# Substitutions at a nanobody interface with flagellar FliJ

The target is FliJ from Rhodobacterales, a helical protein of the flagellar export machinery.

Target sequence: MEARRIAALELIERVKRHEIEADTQALGHLRAEAGKLDRQRGELEDKLSSAMQVSDPALLSYAGNFSRAIRREIVQTEKQRARLEPDLSKLETRVSEAFREIKTYEILRLKALAEAAEERQRKEEEELAELALTQWWRNRRPAP

Starting nanobody (VHH): EVQLVESGGGLVQAGGSLRLSCVASGITLGDYRQAWYRQPPGNERDWVATIRDGDRNYADSVKGRFTVSRDNAKNTLYLQMNSLEPEDTATYYCWDGSELIWGQGTLVTVSS

Co-folded model of the target and the binder:
Amino acid sequence: MEARRIAALELIERVKRHEIEADTQALGHLRAEAGKLDRQRGELEDKLSSAMQVSDPALLSYAGNFSRAIRREIVQTEKQRARLEPDLSKLETRVSEAFREIKTYEILRLKALAEAAEERQRKEEEELAELALTQWWRNRRPAP
Amino acid sequence: EVQLVESGGGLVQAGGSLRLSCVASGITLGDYRQAWYRQPPGNERDWVATIRDGDRNYADSVKGRFTVSRDNAKNTLYLQMNSLEPEDTATYYCWDGSELIWGQGTLVTVSS
């Protein structure tokens, strides 16, 4: 009974770990995409900062046009990042829920293993007590 | 109920072409995020291409050779694979980011 229950819990745990493997790879990709967008924004902000430091009158019109183009790119990057966030959050939630469920089965399996170990110990102690009592009765019974 | 079904896989010689199809049922693909992934034998599932709102992105290893597209009237996602290499050998999976659903996969084998 206990061994069958432990085996069933172990099987369920393995199946659920396999089921989330593909989702975990998709999550890794979405996180990498988010990281690229975050780096792209940082690079654009550095470019904007440099363009805003231009003080040469001969270059001011060029620096102004360049700054406006960079600001448009920042807006597009932020839009892409914002659209990615719900997709990322949804998949993070699914993966997090799946891992929590897997942890629940792990805890149940470990509890069942501990109970099995306690039962073996109890039976072993009972056997030793029975042997001692049997030996005690033999020593108290003279040969008929 | 809700399903993605891939087809179009098979055996092809290096340099050849295949077009994979992924037919959705129970959901509408629409303008949501869909992707193709592939799993080479004995390896993890790797991203290949993504389509969203007409925007298309590709893994570096397939850029210029693969094209992802979607026909909303047929509720079908496509992957056109040209100039195939033995390294493209894998089971190809369709993925929908809206419902977080995978297809069953279709095997592509590229022989040299």

Numbering is sequential along each chain, not an antibody scheme. All structures and binding changes here are predictions from a computational model, not experimental observations.

The site spans two helical stretches of FliJ, A22 to E33 and K79 to R94, where charged side chains surround alanines and leucines. The starting nanobody meets it with all three CDRs and with framework residues Y37, E44, R45, W47 and W102. Each design is made from the parent sequence, meaning the best one so far.

## Design 1: D55Y

The binder's D55, in CDR2, has no steady contact with FliJ. With tyrosine there, predicted binding is greatly reduced, and the model finds no reliable way to dock the nanobody. No lost contact explains this, although the ring may be too bulky or the negative charge may matter.

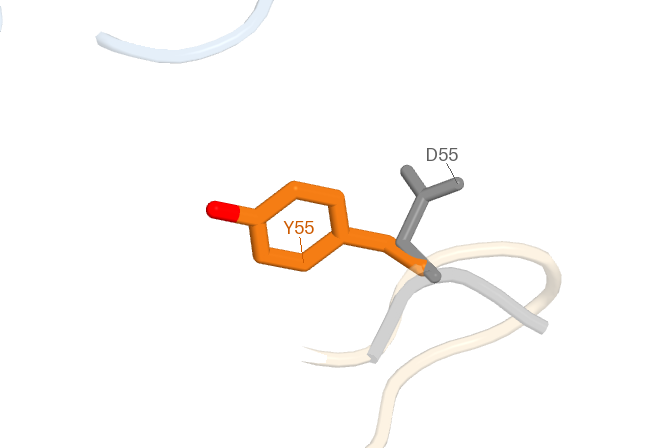
D55Y laid onto the parent's pose, with the old side chain gray and the new one orange; target residues, blue in close-ups, are too distant to appear. These views use one predicted model apiece and draw its polar contacts as dashes; the description keeps to bonds found in a majority of the models.

## Design 2: Y32R

Y32, in the binder's CDR1, also makes no consistent contact with the target. This design is predicted to bind better and becomes the parent sequence.

R32 does not engage FliJ either. Elsewhere, binder W102 gains packing against target A26, while binder E44 loses its hydrogen bond to target Q25. The benefit is probably indirect, perhaps a small change in how the nanobody sits.

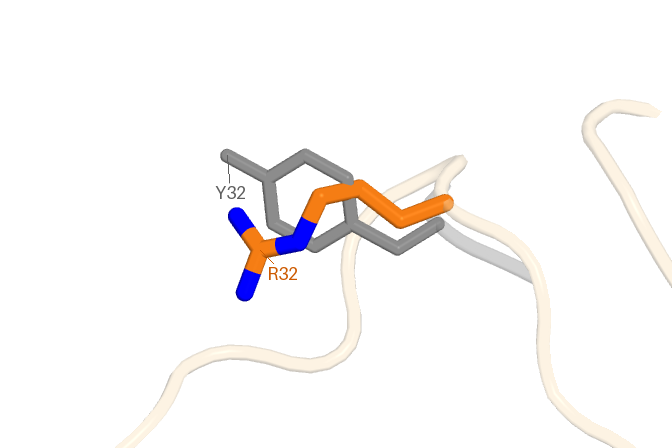
Y32R, with no target residue near enough to be drawn.

## Design 3: D31Q + D53Q

Both binder aspartates become longer, neutral amides. D31 in CDR1 only grazes target R83, while D53 in CDR2 forms a salt bridge with it. Predicted binding is much weaker, and no dependable complex emerges. Removing negative charge near R83 is a plausible cause, but the pair cannot tell us which substitution matters.

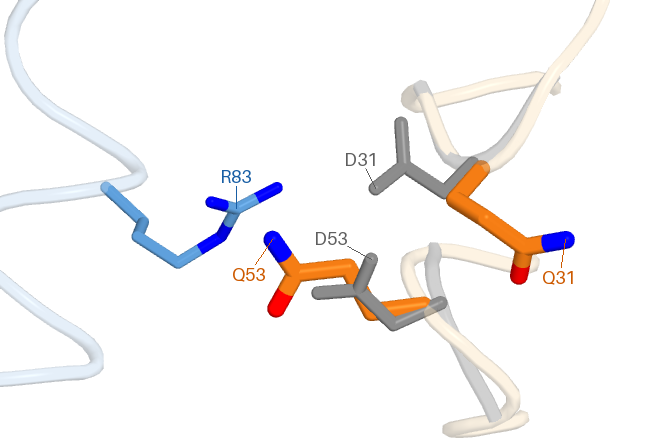
D31Q + D53Q laid onto the parent's pose, with target R83.

## Design 4: D31W + E99D

The binder's D31 brushes target R83, and its CDR3 residue E99 lies at the fringe of target K90 and R94. The design ranks far lower than the parent, with no trustworthy binding geometry. Such light contacts do not explain the drop. The large indole may fit poorly, or the shorter acid may disturb CDR3.

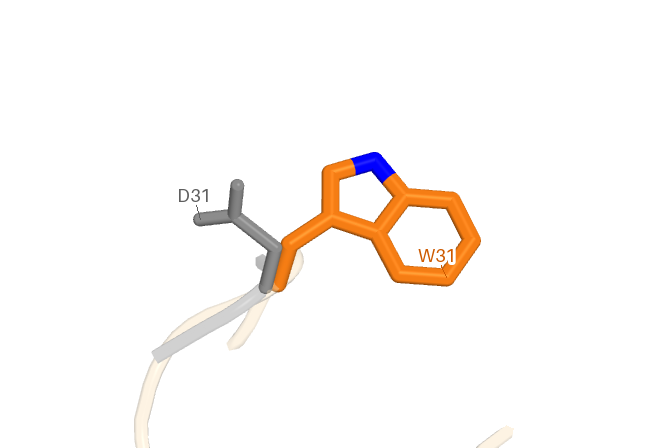
D31W laid onto the parent's pose, with no target residue in drawing range.

## Design 5: Q34L + R52S

Binder Q34, in CDR1, has no lasting target contact. R52, in CDR2, forms a salt bridge with target D87 and a hydrogen bond to the backbone of target R83, but also lies against R83, bringing positive charges together. Predicted binding is improved, and both substitutions enter the parent sequence.

L34 stays off the interface, and S52 only skims R83. Other binder residues gain contacts: R33 packs against target L84, D55 hydrogen bonds to target Q80, and W95 reaches target L91. Serine may relieve repulsion and crowding enough to outweigh the lost salt bridge, though L34 could also contribute by shaping CDR1.

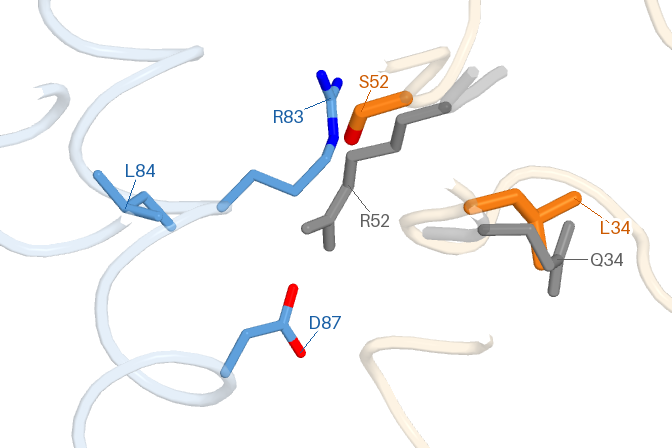
Q34L + R52S, with target R83, L84 and D87.

## Design 6: D55T + L100Y

Binder D55 now rests against target Q80 and hydrogen bonds to it. L100, in CDR3, nestles among target K90, L91 and R94, with a backbone hydrogen bond to R94. The variant is predicted to bind far worse and cannot be placed with confidence. Threonine may miss the Q80 bond, tyrosine may crowd the leucine's niche, or both.

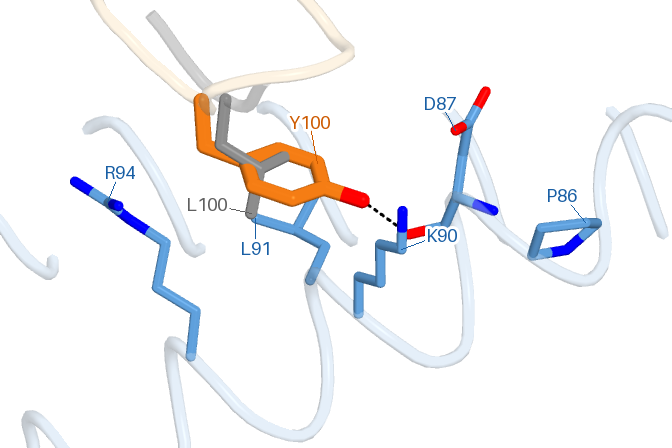
L100Y, with target P86, D87, K90, L91 and R94.

## Design 7: R56T

The binder's R56 sits in CDR2 without a stable partner on FliJ. Predicted binding is essentially unchanged, so the parent keeps arginine. T56 finds no partner either, which probably explains why a change in both size and charge is tolerated.

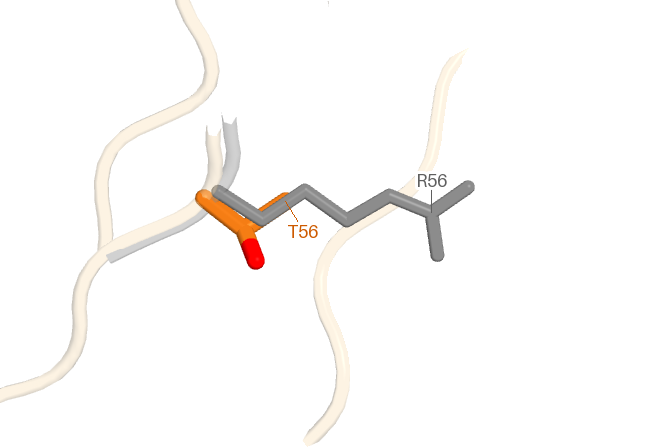
R56T, with no target residue close enough to show.

## Design 8: L100Y

Here tyrosine alone replaces the binder leucine that lies against target K90, L91 and R94. Predicted binding is sharply reduced, with no convincing docked arrangement.

This substitution is enough to account for design 6, leaving the effect of D55T unknown. Leucine probably suits a shallow patch formed by L91 and the hydrocarbon stems of K90 and R94, where a long, rigid ring fits badly.

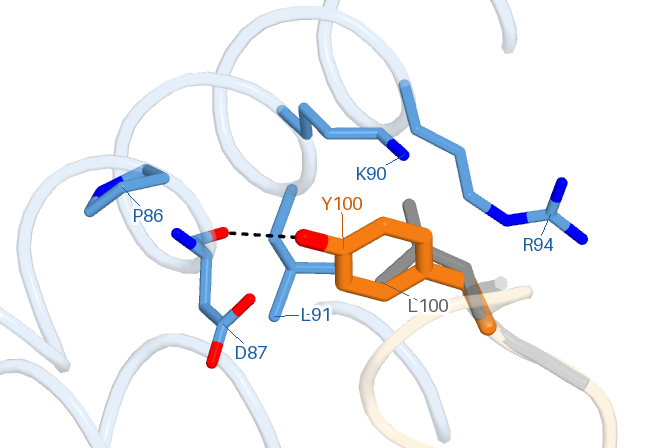
L100Y as a single substitution, with target P86, D87, K90, L91 and R94.

## Design 9: R33G + L100D

Binder R33, in CDR1, spans the helices through salt bridges to target E33 and D87, and leans on L84. Binder L100 covers the patch around target L91. This design ranks far lower, and its placement is uncertain.

Glycine removes the bridging side chain, while aspartate puts a charge where nonpolar packing was. Either could be costly, even with the basic K90 and R94 near the new acid.

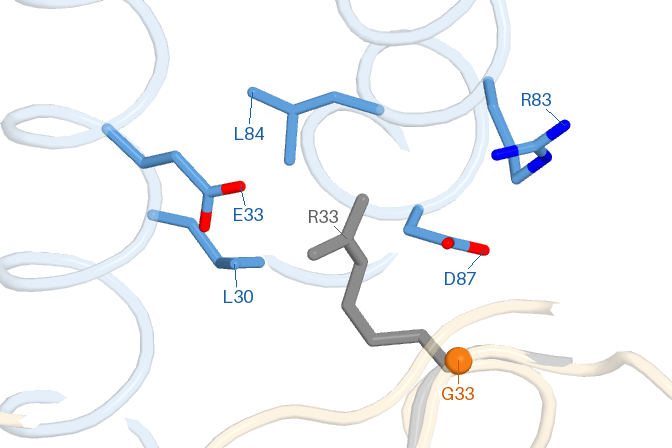
R33G laid onto the parent's pose, with target L30, E33, R83, L84 and D87.

## Design 10: R33K + D53V

Binder R33 pairs with target E33 and D87, and binder D53 both packs and pairs with target R83. Predicted binding is far weaker, and the model settles on no clear complex. Lysine keeps the charge but lacks arginine's broad guanidinium group, so it may not span the acids. Valine cannot form a salt bridge and is branched near the backbone, so either change could be responsible.

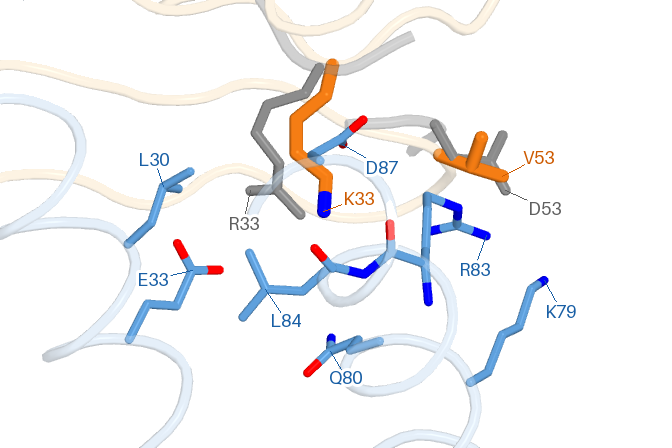
R33K + D53V laid onto the parent's pose, with target L30, E33, K79, Q80, R83, L84 and D87.

## Design 11: W95L

W95, in the binder's CDR3, lies across target A26, L30 and L91. The leucine variant is predicted to bind much worse and has no reliable pose. Hydrophobicity alone seems insufficient here: leucine is probably too small to cover a surface that the indole spans from helix to helix.

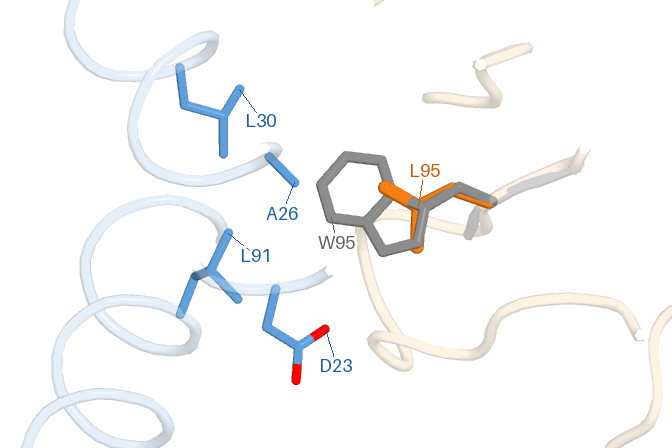
W95L, with target D23, A26, L30 and L91.

## Design 12: D53N

Binder D53, the salt bridge partner of target R83, becomes a neutral residue of nearly the same shape. Predicted binding is about the same, and the parent retains aspartate.

N53 still lies against R83, without the salt bridge, so the charge appears dispensable in this parent. The losses in designs 3 and 10 may instead reflect side chain shape or the accompanying substitutions, though design 3 also had a different parent.

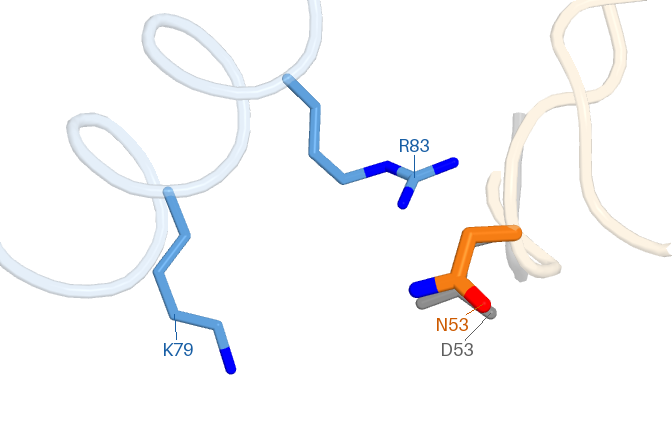
D53N, with target K79 and R83.

## Design 13: R33L + L100I

Binder R33 links target E33 and D87 and touches L84, while binder L100 contacts target K90, L91 and R94. Predicted binding is greatly reduced.

I100 keeps the leucine's packing partners and backbone hydrogen bond, whereas L33 merely rests against D87. The lost salt bridges are therefore the likelier cause, although neither substitution is tested alone.

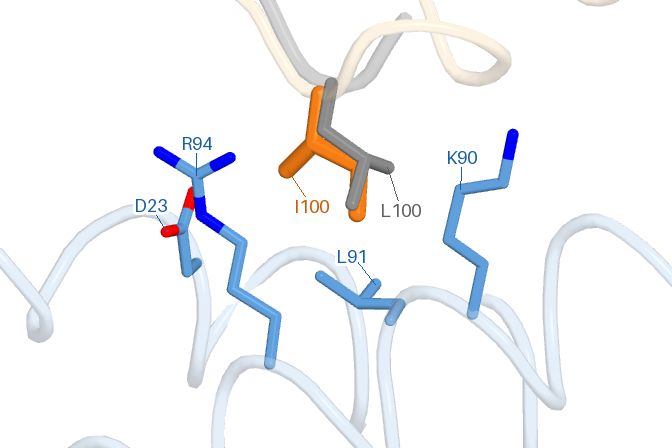
L100I, with target D23, K90, L91 and R94.

## Design 14: D55Q + L100T

The binder's D55 hydrogen bonds to target Q80, and its L100 sits against the L91 patch. The result ranks far lower, with no well-defined binding mode. Glutamine may be too long to preserve the Q80 geometry, and threonine offers less nonpolar surface than leucine. Their effects cannot be separated.

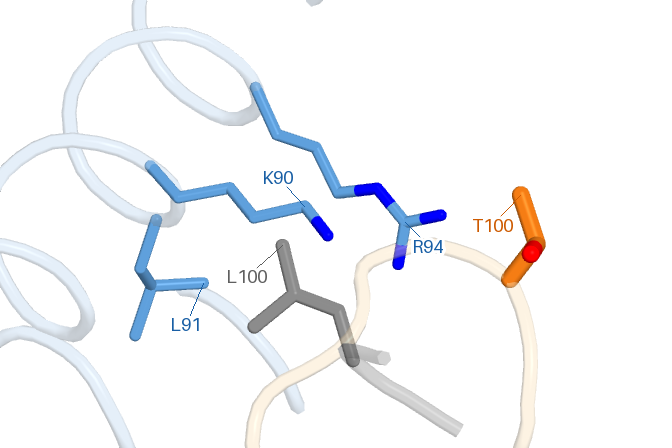
L100T laid onto the parent's pose, with target K90, L91 and R94.

## Design 15: G97R

G97, in the binder's CDR3, makes only glancing contact with target D87. With arginine, predicted binding is weaker, so glycine stays.

R97 forms salt bridges with target E33 and D87 and packs against L30 and D87. Binder Y37 gains a hydrogen bond to target H29, and binder R45 a backbone hydrogen bond to target Q25. However, binder R33, D55 and W95 lose their L84 packing, Q80 hydrogen bond and L30 packing, respectively. The new arginine probably competes for acids that R33 already serves and shifts the interface, so its contacts come at a net cost.

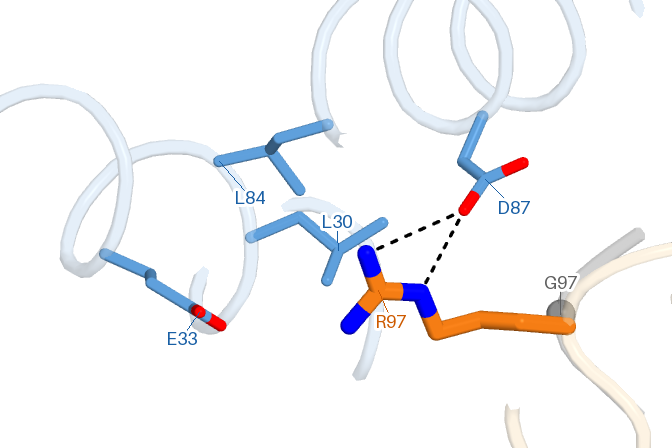
G97R, with target L30, E33, L84 and D87.

## The best design and what FliJ favors

Design 5, carrying Y32R + Q34L + R52S, is best overall. It is predicted to bind far better than the starting nanobody, with moderate confidence in the modelled interface.

Final sequence: EVQLVESGGGLVQAGGSLRLSCVASGITLGDRRLAWYRQPPGNERDWVATISDGDRNYADSVKGRFTVSRDNAKNTLYLQMNSLEPEDTATYYCWDGSELIWGQGTLVTVSS

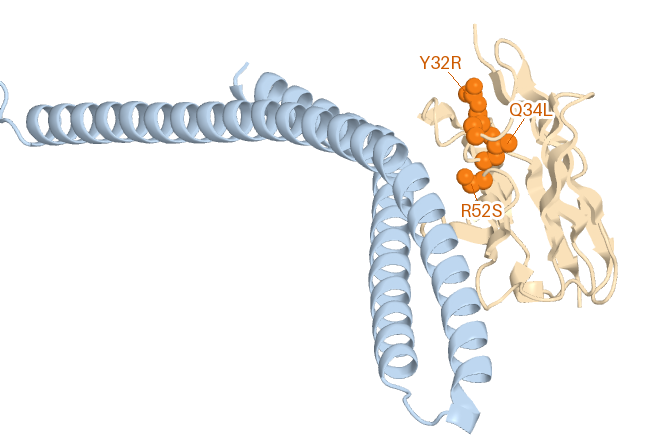
The final complex, with FliJ pale blue, the nanobody pale orange and the Y32R + Q34L + R52S side chains as orange spheres.

The predictions favor a nonpolar core in CDR3: a broad aromatic at binder position 95 over target A26, L30 and L91, and a leucine-sized aliphatic at 100 against K90, L91 and R94. Single substitutions support both. The framework extends the interface along target A22 to H29.

Around that core, they favor arginine at binder position 33 to bridge target E33 and D87, and aspartate at 55 beside target Q80, though the evidence for R33 comes only from paired substitutions. Aspartate or asparagine suits position 53, facing target R83, and position 56 accepts arginine or threonine. Binder R32 and the L34 and S52 pair are favored despite little direct contact.

The predictions argue against shrinking W95, placing tyrosine at 55 or 100, or adding arginine at 97 where the target's acids are already paired. More tentatively, they favor keeping bulky positive side chains away from target R83.